Researcher: The target is an Hsp70 family protein from Actinomycetota, possibly a single domain of it: MSDRAYHLGIDLGTTFTACGLARDGRAEVVTLGVRTAAVPTVAHRLAGGAFLGGEAAENRAVSEPARVAREFKRRLGDPTPLLLGGQPVDPTRLYAEVLGWVVDHARTTEGQGPELVAVTHPAT

The starting binder is a nanobody, numbered sequentially rather than by an antibody scheme: QVQLVESGGGLVQAGASLRLSCAASGSTSSIIYIDMGWYRQAPGKQRELVAAIHVILDKINYADSVKGRFTISRDRAKNMVYLQMNSLKPEDTAVYYCNFKGLYYGRDYDSWGQGTQVTVSS

A model of the two together, with the target as the first chain:
């Protein structure tokens, strides 16, 4: 078992996404942006079907607005799909895709994936 | 490679209870789970849904034949899922399979356990 093992906590909000990790009984903030801990909750669908999140997705909004979604957390449980680049996307699937982007960012930064991912947002 | 491991099966008499557990073995890193559930297959029959949790929506779905008798639950901290089976009937005799669905690097992820036998004698 690697002594670099960690748990990841993700707060995927309607407008901003933040992330922290826990290792050896200590917590620290994950820097998701270039110089920031929090990034916009934005998704951009690449031509190949993969998704970008955060600042990279936000930067694509100017040139490819039809491929960018925002505030999709408000649509969880809504059966109406979003159209991104002409393709329907379930809002709940899109939420999961952005979570995947955060995990991939952490994995790249830490050199290994987390042992556990927890989504820490109040829900009712 | 991640494998799901079921436990808690066995031979019991009608009216008894059993609790099944499902745990992922190996690295689960980078998997975003969407559905976690239990399916069963009796000899000569097709595999059928028993109970499932939609992990993102926190919604539970049960087959009609088990409503009121079976309860699905999960341990969020351990990526484990459980099936509490009360008031067991001979008709519940089957191999029970755990299934986790989700995303792995943007690709659909669908993993099944090897199954645990549940036998209910009259």

How does it sit?

Modeller: All structures and binding effects here are computed predictions, with no laboratory measurement behind them. The three CDR loops gather around the target helix spanning T92 to R107. The binder's I32, I34, I56 and L103 surround target A96, while its L57 and S29 reach neighbouring loops. Binder D108 forms a salt bridge with target R93, and binder Y105 hydrogen-bonds to target R107.

Researcher: In the binder's CDR2, I56 rests against target T92, Y95 and A96. What does I56Y do?

Modeller: It is predicted to diminish binding sharply. No reliable pose emerges, perhaps because a tyrosine ring is too bulky for this spot on the helix. The starting design remains the template, the best so far, on which each change is made.

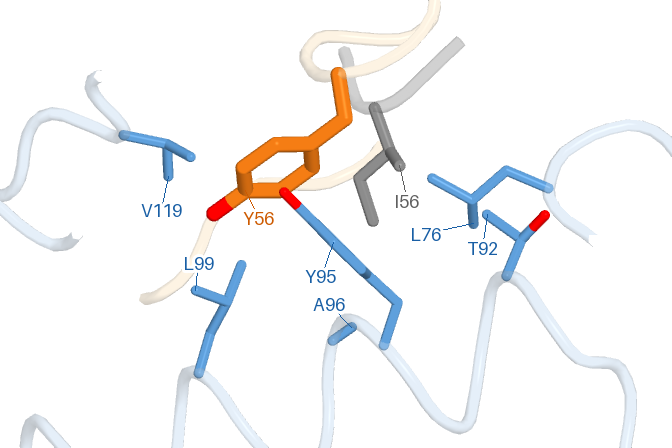
I56Y is overlaid on the template's pose near target T92, Y95 and A96, with the old side chain gray, the new one orange and target residues blue. Only one of the repeated predictions is pictured each time, with dashes for its possible hydrogen bonds; some don't hold up in repeat predictions, and the text doesn't count them.

Researcher: G106 in CDR3 only grazes target R93 and E97. What about G106N?

Modeller: Predicted binding diminishes, and the pose becomes uncertain. Glycine may allow a backbone turn or close approach that asparagine hinders, so G106 stays.

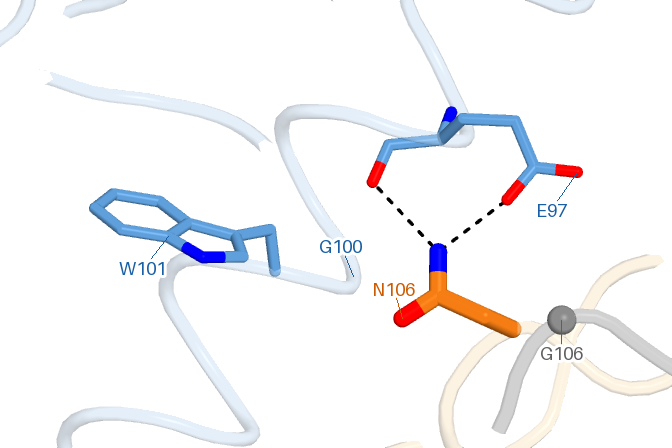
G106N is shown with target E97, G100 and W101.

Researcher: L57 in CDR2 lies against target L76, G77 and T92. Suppose it becomes aromatic, with L57F?

Modeller: Expect binding to diminish greatly. The design has no dependable placement and is dropped. Both side chains are hydrophobic, so the likely trouble is the ring's size and shape.

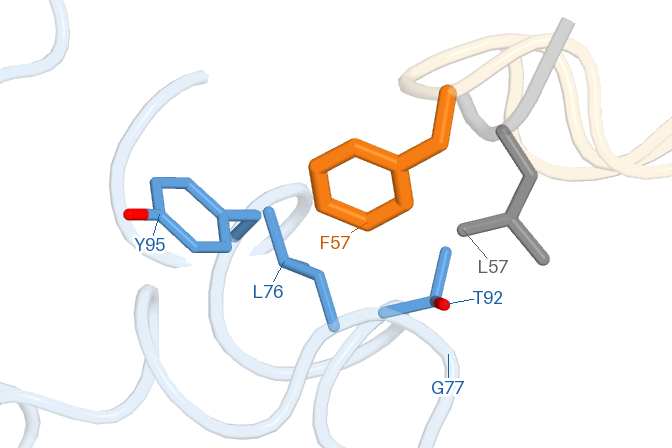
L57F appears beside target L76, G77, T92 and Y95.

Researcher: In CDR3, L103 contacts target R93, A96 and E97, and D108 pairs with R93. How do L103R and D108Q fare together?

Modeller: They are predicted to diminish binding severely, leaving no trustworthy pose, and neither is kept. Putting a positive charge near R93 while removing its acidic partner could explain this, though the two effects cannot be separated.

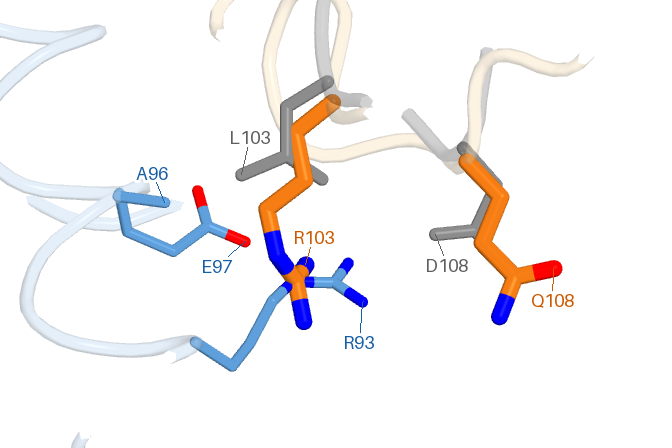
L103R and D108Q are laid onto the template's pose by target R93, A96 and E97.

Researcher: T28 in CDR1 brushes target E115, and H54 in CDR2 brushes target T92. What comes of T28I with H54D?

Modeller: Predicted binding is about level, so the template stands. I28 has no lasting contact, and D54 still skims T92. Binder Y105 gains packing against target D104, while S29, I56 and L57 lose it against target G113, A96 and T92 respectively. Both changed positions seem peripheral.

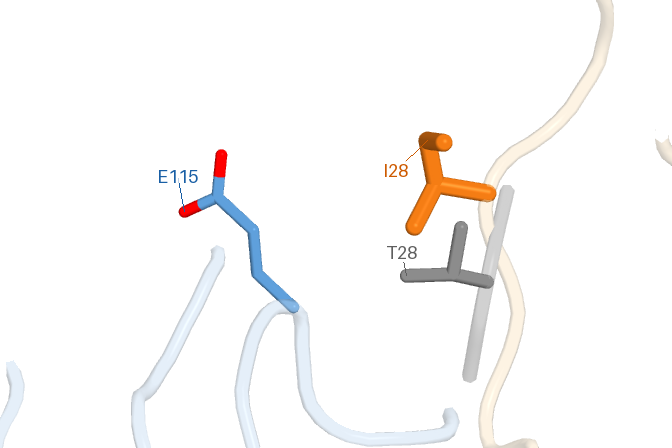
T28I is drawn with target E115.

Researcher: I34 in CDR1 sits on target A96, and Y105 in CDR3 both leans on and hydrogen-bonds to target R107. And if I34W comes with Y105H?

Modeller: That pair is predicted to diminish binding heavily and is discarded. It yields no credible pose. Tryptophan might crowd the helix, or histidine might suit R107 poorly; either could be responsible.

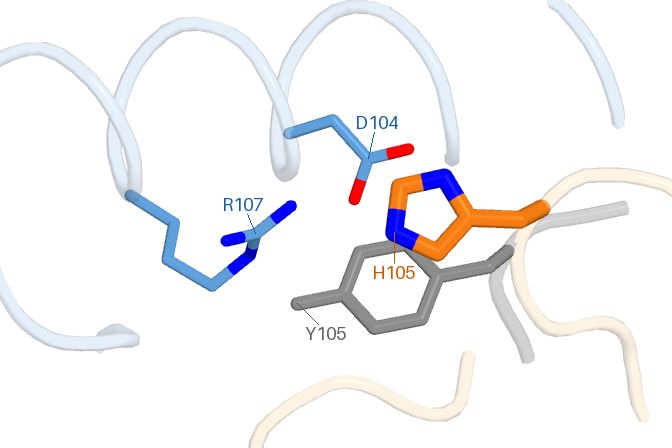
Y105H is shown near target D104 and R107.

Researcher: Take Y105 alone, with that same hydrogen bond and packing against target R107. What does Y105R do?

Modeller: It is predicted to boost binding, and this design becomes the template. R105 still lies against R107, now with like charges close together, so the contacts don't explain the gain. Arginines can stack, and the acidic target D104 nearby might offset the repulsion, but that is conjecture.

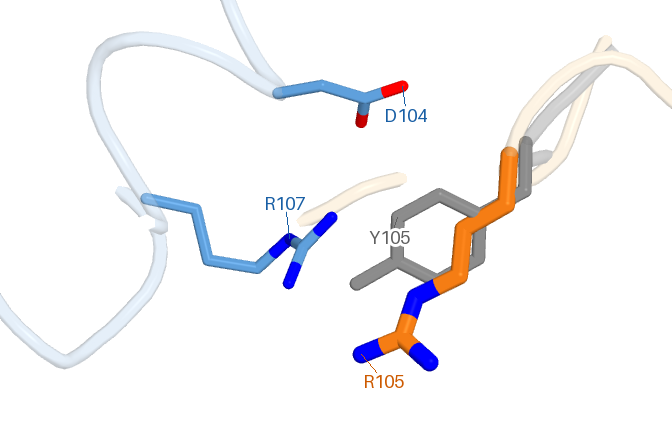
Y105R is shown with target D104 and R107.

Researcher: S29 in CDR1 nestles against the target loop at G113 and P114. What happens with S29G?

Modeller: A boost in binding is predicted, so G29 joins R105 in the template. It lightly touches target V103 and the stretch from P114 to V117. Losing the side chain may let CDR1 settle more comfortably along this surface.

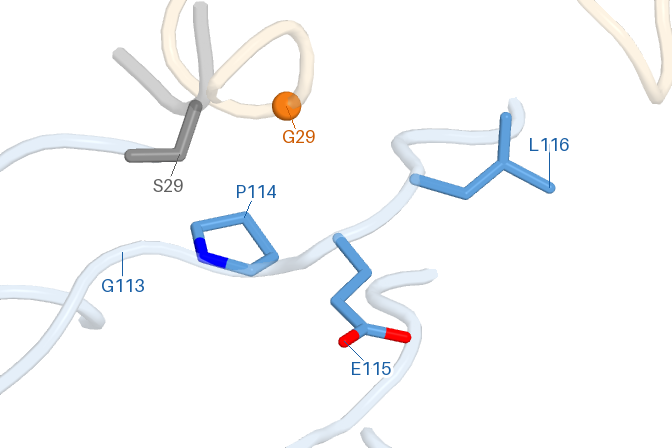
S29G appears alongside target G113, P114, E115 and L116.

Researcher: I32 in CDR1 covers target A96, L99 and G100, while L103 meets R93, A96 and E97. How about I32F plus L103A?

Modeller: Binding is expected to diminish steeply, with no convincing pose, and both are left out. One adds bulk against the helix and the other removes it, so crowding, a gap or both may be involved.

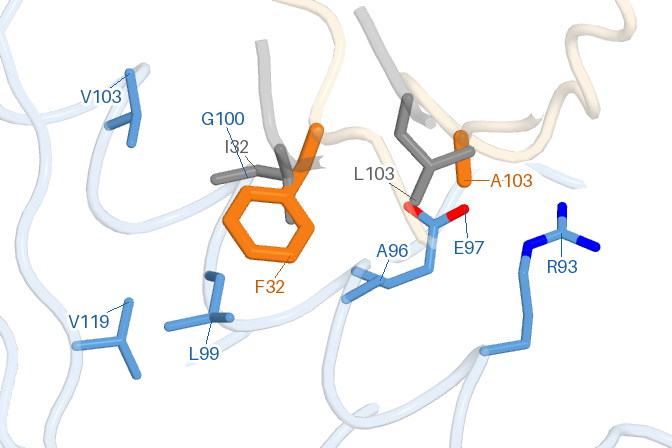
I32F and L103A are shown with target R93, A96, E97, L99, G100 and V103.

Researcher: The template's R105 lies along target R107, charge beside like charge. Where does R105P lead?

Modeller: It is predicted to diminish binding, so arginine stays. P105 holds no stable contact with the target. Proline probably lacks the reach of tyrosine or arginine, and it may also constrain CDR3.

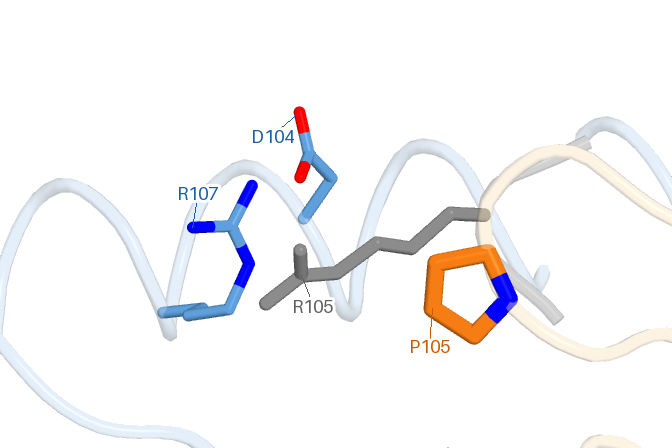
R105P is drawn near target D104 and R107.

Researcher: V55 in CDR2 only just reaches target H121. What is the effect of V55Y?

Modeller: The prediction is greatly diminished binding, without a settled pose, so the template keeps valine. The faint original contact doesn't account for this; there may simply be little room for a ring.

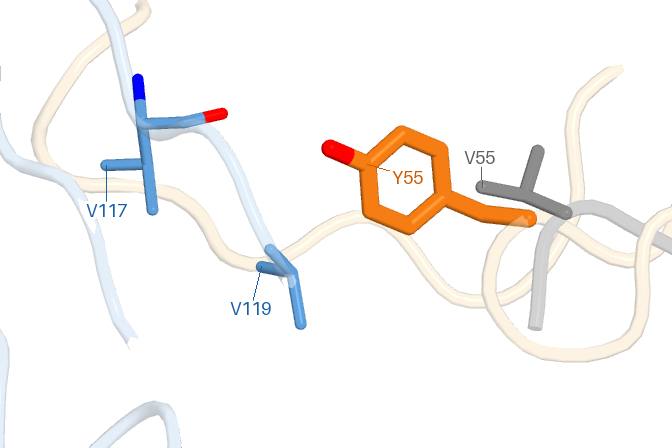
V55Y appears with target V117 and V119.

Researcher: Binder G29 skims target V103 and P114 through V117. What about G29F?

Modeller: Phenylalanine is predicted to diminish binding and is not adopted. It rests on target G113 and P114, as serine does. Since glycine outdoes both, a side chain here may hold CDR1 away from its preferred position.

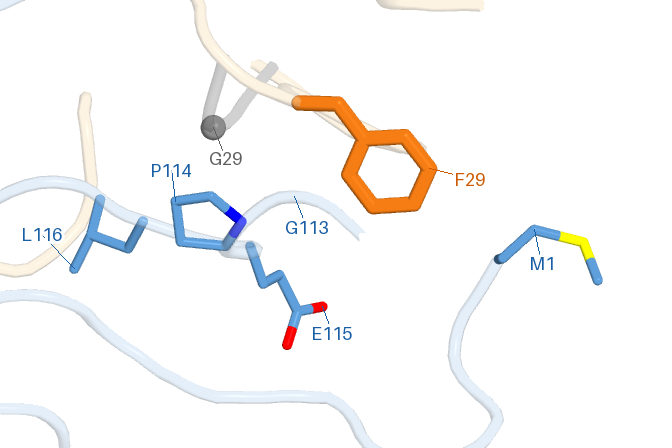
G29F is shown by target G113, P114, E115 and L116.

Researcher: Returning to binder I34, which sits on target A96, how does I34L do?

Modeller: Binding is predicted to stay much the same, and the template retains isoleucine. L34 only grazes target R93 and A96, which suggests that a similarly sized hydrophobic residue is tolerated even with looser contact.

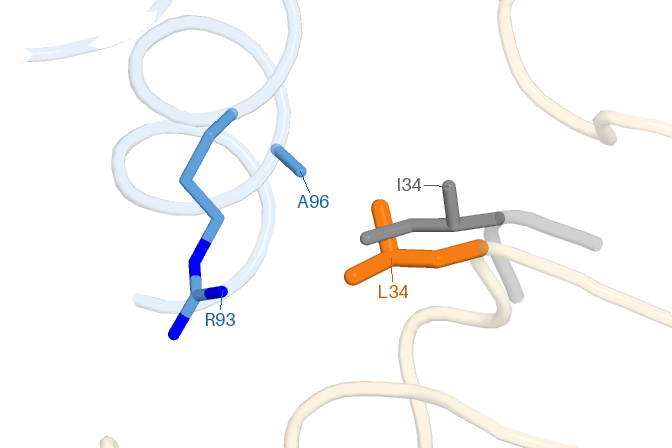
I34L is drawn beside target R93 and A96.

Researcher: In CDR1, T28 brushes target E115, and S30 lightly touches target V103, R107, G113 and P114. What do T28I and S30D give?

Modeller: Together they are predicted to boost binding, and both enter the template. D30 forms a salt bridge with R107 and presses against P114, while I28 makes no lasting contact and binder I32 loses its packing on target G100. The new charge pair is a plausible cause, especially with binder R105 also near R107, but neither change appears alone.

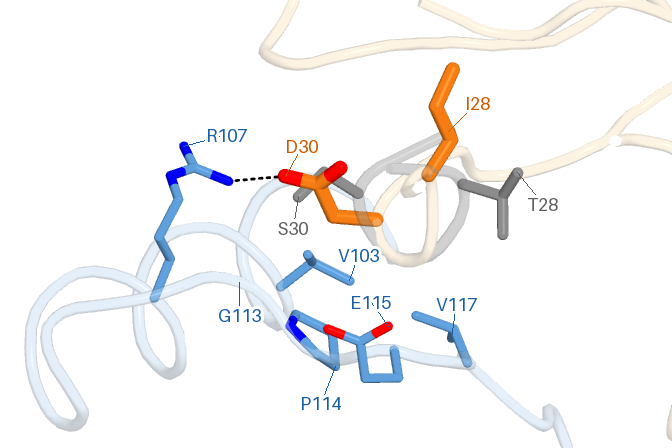
S30D and T28I are shown with target V103, R107, G113, P114 and E115.

Researcher: In CDR2, H54 skims target T92 and V55 skims target H121. What follows from H54N with V55A?

Modeller: Little shifts in predicted binding, so the template is unchanged. N54 still brushes T92, A55 has no persistent contact, and binder L57 loses its packing on T92. Neither original side chain seems to contribute much, so position 55 may mainly need to stay small.

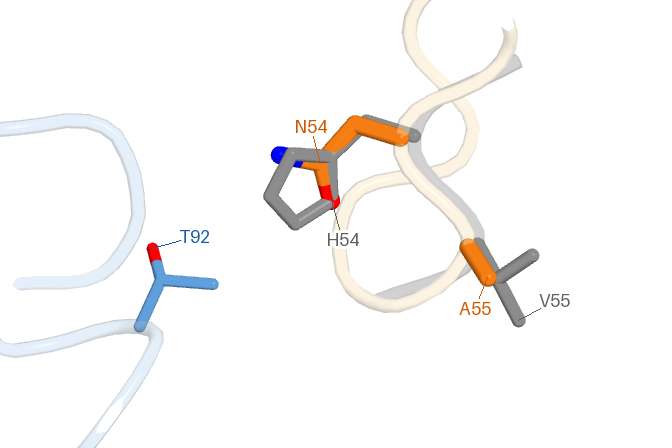
H54N and V55A appear with target T92.

Researcher: Which design is best overall?

Modeller: The one carrying T28I, S29G, S30D and Y105R. It is predicted to boost binding greatly over the start, with moderate confidence in the modelled interface. Its sequence is: QVQLVESGGGLVQAGASLRLSCAASGSIGDIIYIDMGWYRQAPGKQRELVAAIHVILDKINYADSVKGRFTISRDRAKNMVYLQMNSLKPEDTAVYYCNFKGLYRGRDYDSWGQGTQVTVSS

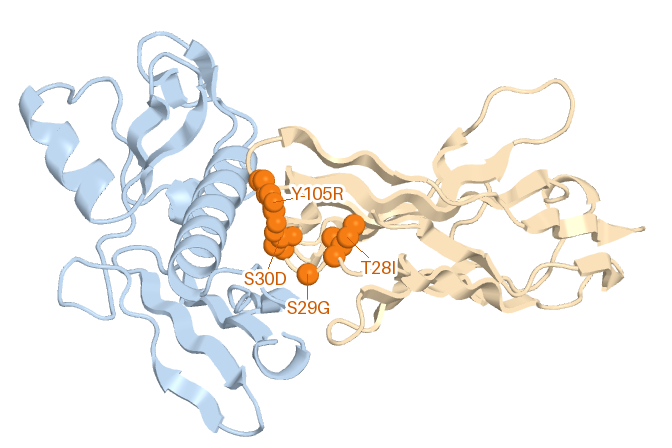
The whole final complex has the target in pale blue, the binder in pale orange and the side chains that differ from the start as orange spheres.

Researcher: So what does this target want from a binder?

Modeller: The predictions favor medium-sized aliphatic side chains around the target helix. Binder I32 covers A96, L99 and V103, I34 meets A96, and L103 spans R93, A96 and E97. Binder I56 and L57 extend that patch toward T92, Y95 and the L76–G77 loop.

At the edges, the favored design offers an acid to each of two target arginines, D108 to R93 and D30 to R107, though neither bridge's contribution is isolated. Arginine is preferred at binder position 105 despite the neighbouring charge, and glycine at 29 and 106. Positions 28 and 54 look permissive.

The predictions argue against aromatic rings at binder positions 29, 55, 56 and 57, and against proline at 105. Rings at 32 and 34, and replacements for L103 or D108, also look risky, although that evidence comes only from paired changes.